The target was a DUF3791 domain-containing protein from Prevotellaceae.

Target sequence: MSKQVMDRIEYLVLLVAEFAAHNRVSEAKAYRYLNQYGALALCDKHYNVMHTLSVEENIQTLREYCQRRGGNL

Starting nanobody, numbered sequentially along its chain: EVQLAESGGGLVEPGGSLRLSCAASGRPISDYDVGWGRQAPGKQRELVATITTSGDTFYVDSVKGRFTISRDNAKNTVYLQMNSLKPEDTAVYYCNAAPAKNPSPDYASWGQGTQVTVSS

Folding the sequences together gives this model.
């Protein structure tokens, strides 16, 4: 597995964990929630820019993205 | 290394339009995904829009339908067309370029920012 693939995976794992902490839910629930509303696909498609932003910027973006699409977190 | 210069900001009335430019030098912008962010005084910087090398775009919901991000690789520039501007769009706008190959935070570049002020 290349270093670039590992870095992307590590970033997504970190983002799910931080989203879970910010919303006071388990990481498993955060993962299912973000996946259900397409937020993981969004992060994957736009990874190159998004991973250069702060965790706080990314969490704000993901929360709003999911809420617009019917999410309650 | 790529260097970025934002321009096109200014003072505009509500409902007006501006086009911001993110001009790249040192490297072809075609190798980069580009994002626009903005920061109002006393607020956290927020993502506004992104465009990939393949032309895929994302807009945050507060600007969707009003702002358009585009790239012109021949001019080595990425644009943010801002229409129907509102006072809440007042901020310093920054562009960011991240390499599409071998992406890493160490390769990201930021411009100096351009001020956009929307007031009557």
């Amino acid at each position: 597995m290349s270093k670039q693939v590992m870095d992307r995976i590590e970033y997504l794992v970190l983002l799910v964990a931080e989203f879970a902490a910010h919303n006071r839910v388990s990481e498993a629930k955060a993962y299912r929630y973000l996946n259900q509303y397409g937020a993981l696909a969004l992060c994957d498609k736009h990874y190159n820019v998004m991973h250069t932003l702060s965790v706080e910027e990314n969490i704000q973006t993901l929360r709003e993205y999911c809420q617009r699409r019917g999410g309650n977190l | 290394e790529v260097q970025l210069a934002e321009s096109g900001g200014g003072l505009v009335e509500p409902g007006g339009s501006l086009r911001l430019s993110c001009a790249a030098s040192g490297r072809p912008i075609s190798d980069y995904d580009v994002g626009w962010g903005r920061q109002a005084p006393g607020k956290q910087r927020e993502l506004v829009a992104t465009i990939t090398t393949s032309g895929d775009t994302f807009y945050v919901d507060s600007v969707k339908g009003r702002f358009t991000i585009s790239r012109d690789n021949a001019k080595n520039t990425v644009y943010l067309q801002m229409n129907s501007l509102k006072p809440e769009d007042t901020a310093v706008y920054y562009c960011n370029a991240a390499p599409a190959k071998n992406p890493s935070p160490d390769y990201a570049s930021w411009g100096q920012g351009t001020q956009v002020t929307v007031s009557s």

All structures and binding effects described here, however plausible, were computed rather than measured.

## Candidate 1: p.Phe58Tyr

The complex between the target and the p.Phe58Tyr variant was predicted to be less tight than that of the starting design, which was kept. In the binder's CDR2, either ring lay against target Leu42, His46, Thr61 and Tyr65, so the added hydroxyl brought no new partner. Elsewhere, binder Asp61 lost its salt bridge to target Arg69. The hydroxyl may have been awkward to accommodate in this partly hydrophobic patch.

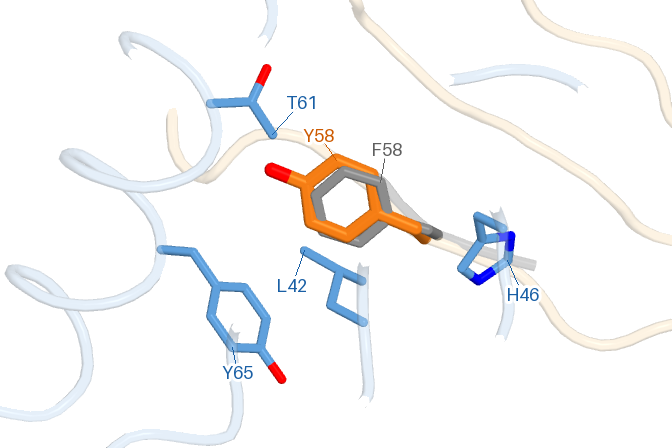
The p.Phe58Tyr replacement, with the old side chain in gray, the new one in orange, and target Leu42, His46, Thr61 and Tyr65 in blue. The close-ups each come from a single predicted structure, whose polar contacts are dashed; the text counts only contacts that most of the models share.

## Candidate 2: p.Asp33Leu

Against this target, the p.Asp33Leu variant was a far worse predicted binder than the starting design. Binder Asp33, in CDR1, had rested against target Asn48 and hydrogen-bonded to it, whereas the variant could not be placed reliably on the target. A leucine side chain cannot form that bond, which probably contributed.

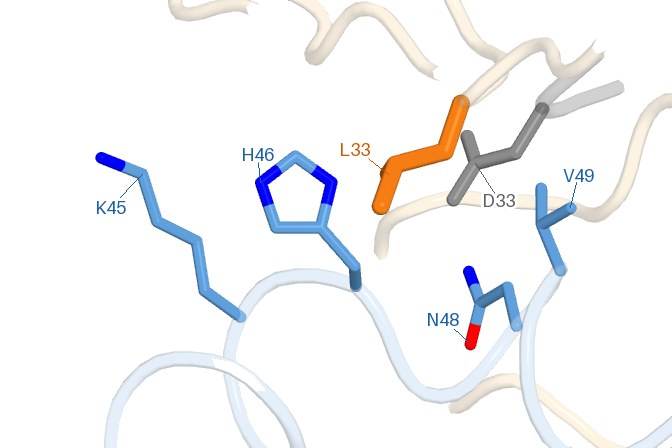
The p.Asp33Leu site with target Lys45, His46, Asn48 and Val49.

## Candidate 3: p.Val34Ile/p.Asn96Tyr/p.Pro103Ile

The binder with p.Val34Ile/p.Asn96Tyr/p.Pro103Ile was predicted to underperform the starting design by a wide margin. CDR1 position 34 only grazed target Val49 with either residue. In CDR3, Tyr96 exchanged the asparagine's hydrogen bond to target Thr52 for packing against target Val49 and Leu53, while Ile103 gave up the proline's contacts with target Tyr47 and Asn48. Binder Gln44 also lost its hydrogen bond to the backbone of target Glu56. The new packing apparently did not repay these losses, though no single replacement could be blamed.

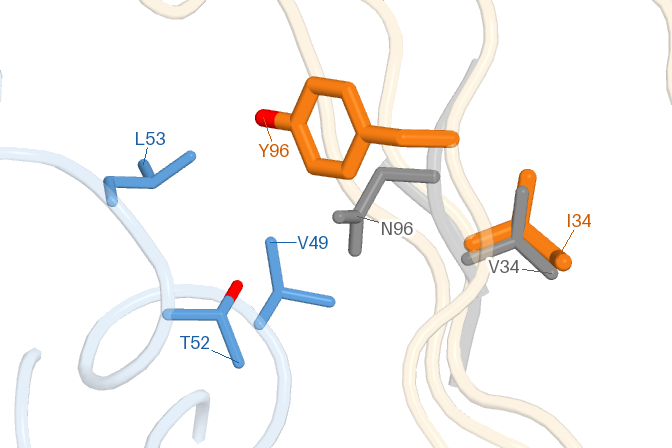
The p.Val34Ile/p.Asn96Tyr replacements with target Val49, Thr52 and Leu53.

## Candidate 4: p.Thr50Phe

With p.Thr50Phe, the modelled complex was much weaker than the starting one. Binder Thr50, in CDR2, had hydrogen-bonded to target His46 and sat against target Val49. Phenylalanine yielded no trustworthy binding arrangement. It removed the hydroxyl and added a large ring, and either change could have disturbed a closely fitted site.

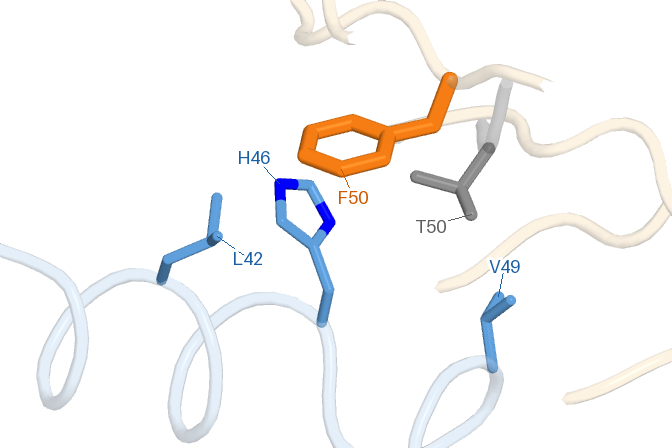
The p.Thr50Phe site with target Leu42, His46 and Val49.

## Candidate 5: p.Pro99Ser/p.Ala100Ser/p.Pro103Tyr

The p.Pro99Ser/p.Ala100Ser/p.Pro103Tyr variant was computed to be about as good a binder as the starting design, which remained the best design so far. CDR3 positions 99 and 100 still brushed target Asn48, and binder Ser100 also brushed target Gln4. Binder Tyr103 held no lasting contact in place of the proline's with target Tyr47 and Asn48, and binder Ala108 came off target Thr52. These lost contacts therefore seemed dispensable, unless the serines compensated.

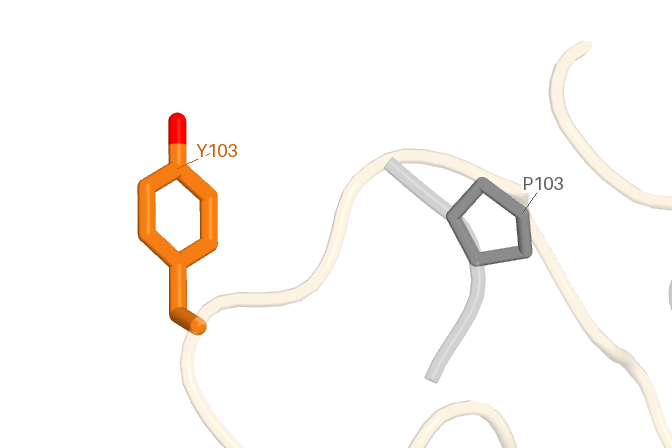
The p.Pro103Tyr site, with the old binder laid onto the new pose and no target residue near enough to draw.

## Candidate 6: p.Asp33Ser/p.Ser104Asn/p.Pro105His

The binder with p.Asp33Ser/p.Ser104Asn/p.Pro105His fell short of the starting design in predicted binding. Binder Ser33 kept the hydrogen bond to target Asn48 but not the aspartate's packing. In CDR3, Ser104 had skimmed target His51 and Pro105 had leaned on it, while neither successor engaged the target steadily. Thinner contact in either loop could have accounted for the decline.

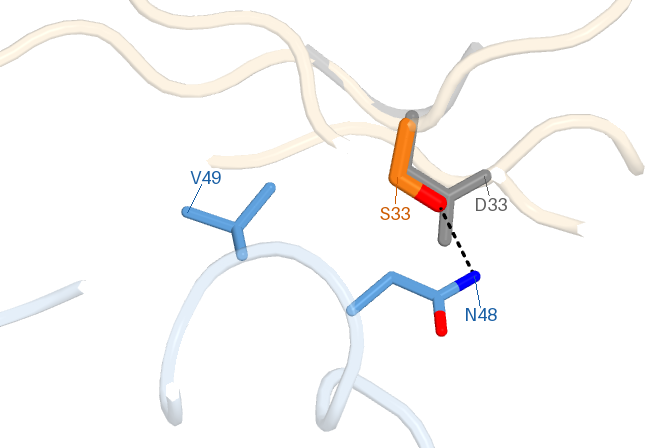
The p.Asp33Ser site with target Asn48 and Val49.

## Candidate 7: p.Pro99Thr/p.Ser104Arg/p.Asp106Arg

The complex with the p.Pro99Thr/p.Ser104Arg/p.Asp106Arg variant was predicted to be tighter than the starting one, and this became the best design so far. Where binder Ser104 had hardly reached target His51, Arg104 lay against both target Tyr11 and His51. Binder Thr99 added a light touch on target His51 to that on Asn48, and binder Arg106 grazed target Thr52, whereas the aspartate had had no steady partner. Binder Asn102 also settled against Thr52.

Arginine's long chain and flat, charged tip suit aromatic neighbours, and the added positive charge may have complemented nearby target Asp7 and Glu10. The gain could not, however, be assigned to any one of these CDR3 replacements.

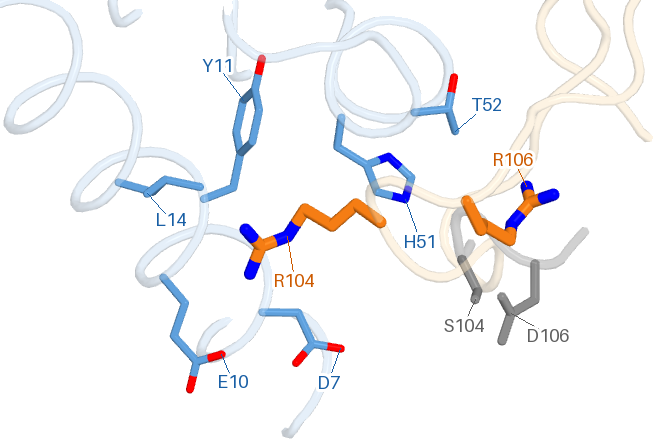
The p.Ser104Arg/p.Asp106Arg replacements with target Asp7, Glu10, Tyr11, Leu14, His51 and Thr52, the old binder laid onto the new pose.

## Candidate 8: p.Asp33Ser/p.Gly35Pro/p.Thr99Ser

The p.Asp33Ser/p.Gly35Pro/p.Thr99Ser variant was a far worse predicted binder than candidate 7. Binder Asp33 had bonded to target Asn48, while binder Gly35 had lightly touched target Val49, and binder Thr99 target Asn48 and His51. No dependable complex emerged afterwards. Serines at 33 and 99 had each appeared earlier without such a collapse, so backbone strain from proline was a plausible cause, though it was not tested alone.

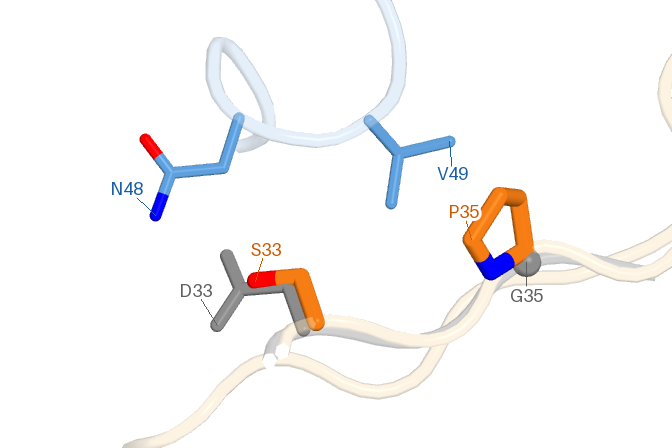
The p.Asp33Ser/p.Gly35Pro replacements with target Asn48 and Val49, the variant laid onto the earlier design's pose.

## Candidate 9: p.Asn96Asp/p.Ala98Phe/p.Arg104Lys

The binder with p.Asn96Asp/p.Ala98Phe/p.Arg104Lys was computed to trail candidate 7 badly, and its position on the target became uncertain. Previously, binder Asn96 had hydrogen-bonded to target Thr52, binder Ala98 had fitted against target Val49, and binder Arg104 had covered target Tyr11 and His51. A partly buried charge at 96, crowding at 98 or loss of arginine's flat tip could each have mattered.

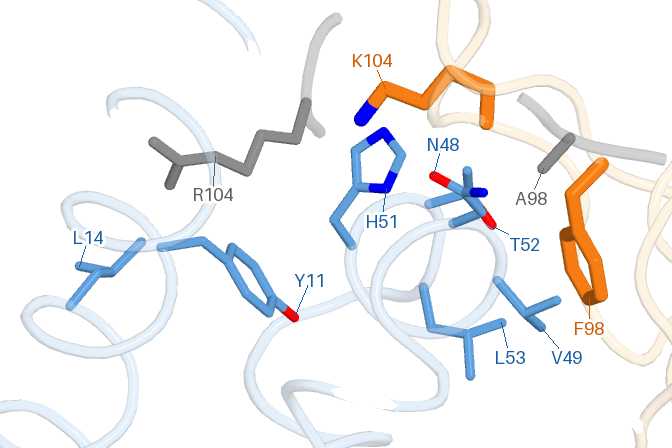
The p.Ala98Phe/p.Arg104Lys replacements with target residues including Tyr11, Val49, His51 and Thr52.

## Candidate 10: p.Thr99Trp

The target was predicted to hold the p.Thr99Trp variant less tightly than candidate 7. Binder Thr99 had skimmed target Asn48 and His51, but tryptophan found no steady partner. The neighbouring CDR3 contacts shifted: Ala100 lost a backbone hydrogen bond to target Asn48, and Asn102 left target Thr52. In exchange, the backbones of binder Lys101 and Pro103 bonded to target Gln4 and His51, respectively, and Pro103 met Asn48. The bulky ring seemed to have rearranged the loop unprofitably.

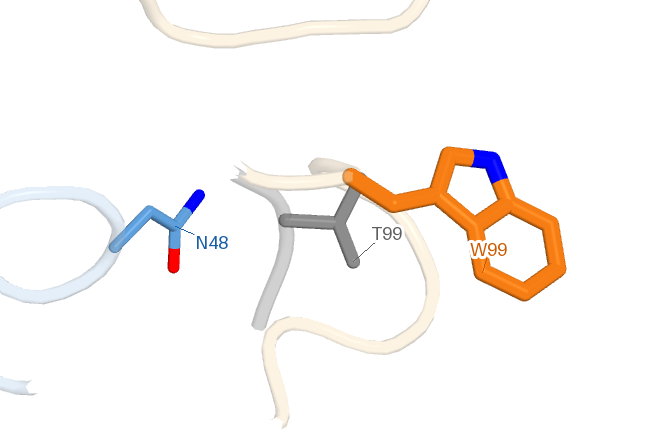
The p.Thr99Trp site with target Asn48.

## Candidate 11: p.Gly35Val

For this target, the p.Gly35Val variant was modelled as a worse binder than candidate 7. The new CDR1 valine pressed against target Val49, which glycine had scarcely reached. However, binder Asn96 and Ala100 lost their hydrogen bonds to target Thr52 and Asn48, respectively, and binder Asn102 lost its packing on Thr52. Added bulk here may have displaced CDR3.

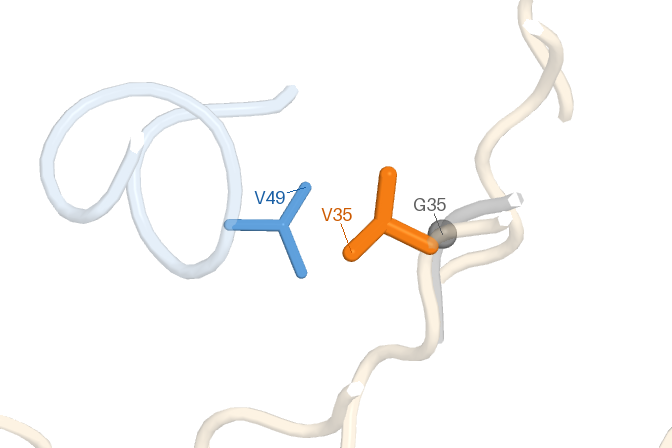
The p.Gly35Val site with target Val49.

## Candidate 12: p.Asn102Ser

The binder with p.Asn102Ser was predicted to outbind candidate 7 and became the best design so far. This CDR3 position kept its backbone hydrogen bond to target His51 but no longer rested on target Thr52. The contacts did not explain the gain, although a smaller side chain may have let the loop sit more comfortably.

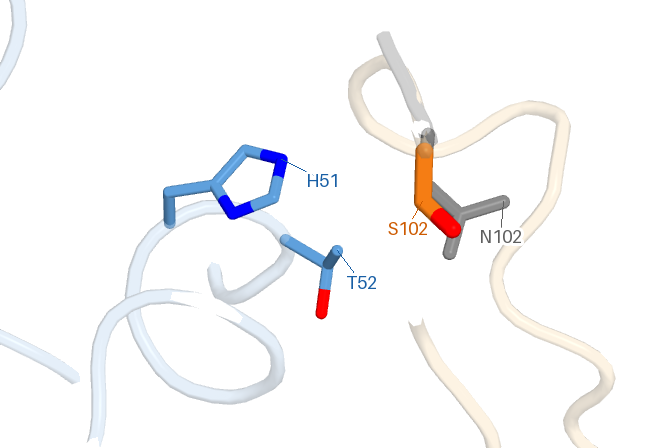
The p.Asn102Ser site with target His51 and Thr52.

## Candidate 13: p.Ala98Ile

The complex with the p.Ala98Ile variant was expected to be much weaker than that of candidate 12. The methyl group of binder Ala98 had nestled against target Val49, whereas isoleucine left the binder without a reliable placement. Although a hydrophobic partner suits valine, there was probably no room for a larger one.

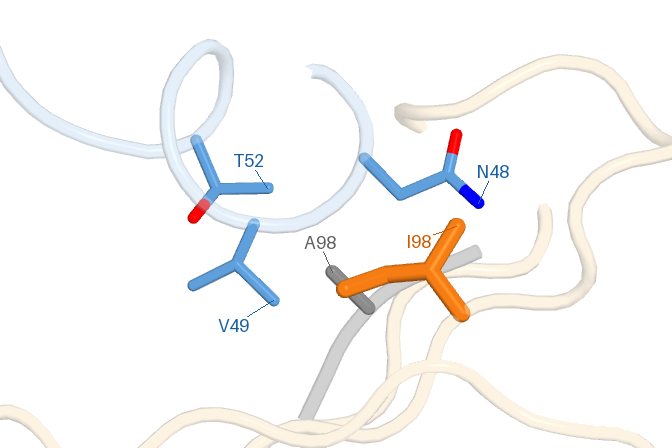
The p.Ala98Ile site with target Asn48, Val49 and Thr52.

## Candidate 14: p.Ser102Thr

The p.Ser102Thr variant was about as good a predicted binder as candidate 12, which was retained. Binder Thr102 preserved the backbone hydrogen bond to target His51 and added packing against target Thr52, while binder Ala98 lost its packing against target Val49. The gain and loss may have cancelled.

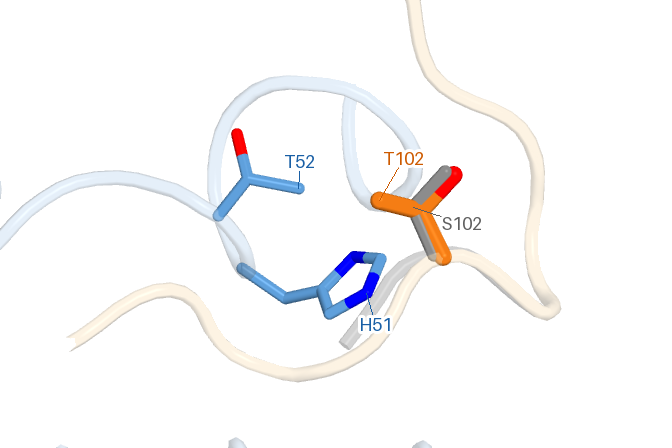
The p.Ser102Thr site with target His51 and Thr52.

## Candidate 15: p.Pro105Trp

The binder with p.Pro105Trp surpassed candidate 12 in computed binding and became the best design so far. By this stage, binder Pro105 only grazed target Thr52. Tryptophan spread against target Tyr11, Leu14 and Val55, and its backbone hydrogen-bonded to that of target His51. Binder Arg104 also came to lie against target Glu10. The broad indole ring probably covered a hydrophobic patch beyond proline's reach, and replacing proline also freed a backbone NH for hydrogen bonding.

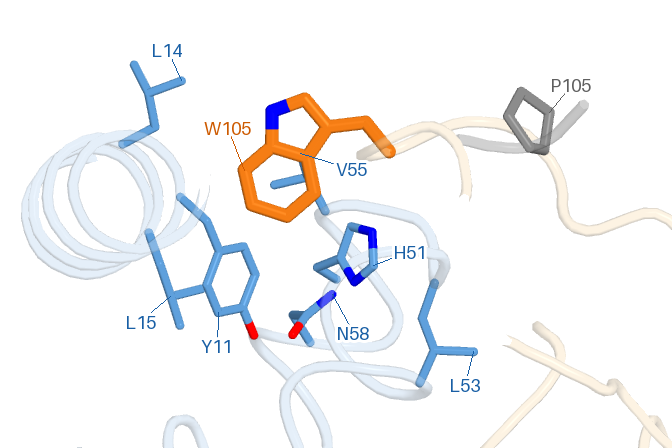
The p.Pro105Trp site with target residues including Tyr11, Leu14, His51 and Val55, the old binder laid onto the new pose.

## Candidate 16: p.Ala98Asn

The complex with the p.Ala98Asn variant was predicted to be far less tight than that of candidate 15. Binder Asn98 kept alanine's contact with target Val49, extended to target Asn48 and Thr52, and hydrogen-bonded to Thr52. Binder Asn96, however, lost its own bond to that threonine. As with isoleucine, the larger side chain probably crowded the site, despite its added contacts.

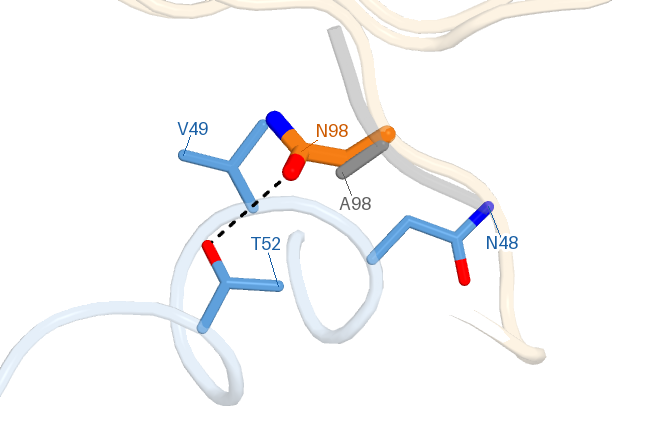
The p.Ala98Asn site with target Asn48, Val49 and Thr52.

## The resulting design

The overall best was candidate 15, which carried p.Pro99Thr/p.Asn102Ser/p.Ser104Arg/p.Pro105Trp/p.Asp106Arg. It was predicted to bind far better than the starting design, with a confidently modelled interface.

Final sequence: EVQLAESGGGLVEPGGSLRLSCAASGRPISDYDVGWGRQAPGKQRELVATITTSGDTFYVDSVKGRFTISRDNAKNTVYLQMNSLKPEDTAVYYCNAATAKSPRWRYASWGQGTQVTVSS

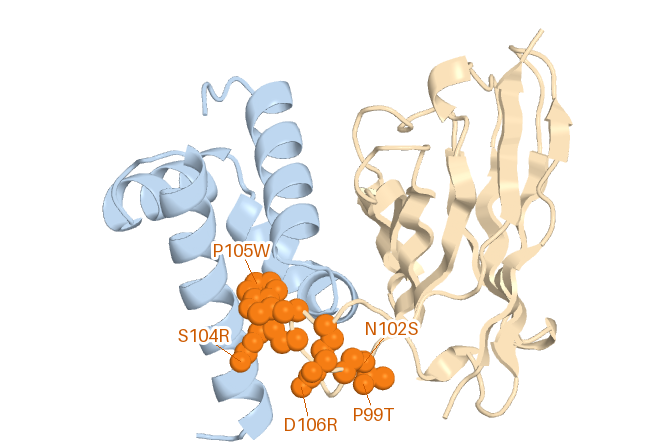
The whole final complex, with the target in pale blue, the binder in pale orange and the side chains that differ from the start as orange spheres.

## What the predictions favored

Around target His46, Asn48, Val49 and Thr52, the predictions favored compact binder residues. Asp33, Thr50 and Asn96 supplied short polar side chains for hydrogen bonds to Asn48, His46 and Thr52, respectively, while Gly35 and Ala98 appeared to leave room for Val49. Binder Phe58 was preferred to tyrosine against target Leu42, His46, Thr61 and Tyr65. Binder Leu47 and Trp110 against target Leu53, and the salt bridge from binder Asp61 to target Arg69, were also part of the final interface, but these framework residues were never varied.

The predicted gains all came from CDR3. Favored there were a small polar residue at 102, a large aromatic at 105 for target Tyr11, Leu14 and Val55, and backbone hydrogen bonds to target Asn48 and His51. Binder Arg104 ended up against target Tyr11 and His51 and salt-bridged to target Glu10, though its benefit was never separated from that of binder Thr99 and Arg106.

The predictions argued against enlarging binder positions 35 and 98, putting bulky hydrophobic residues at 33, 50 or 99, and gaining contacts at the expense of the hydrogen bond between binder Asn96 and target Thr52.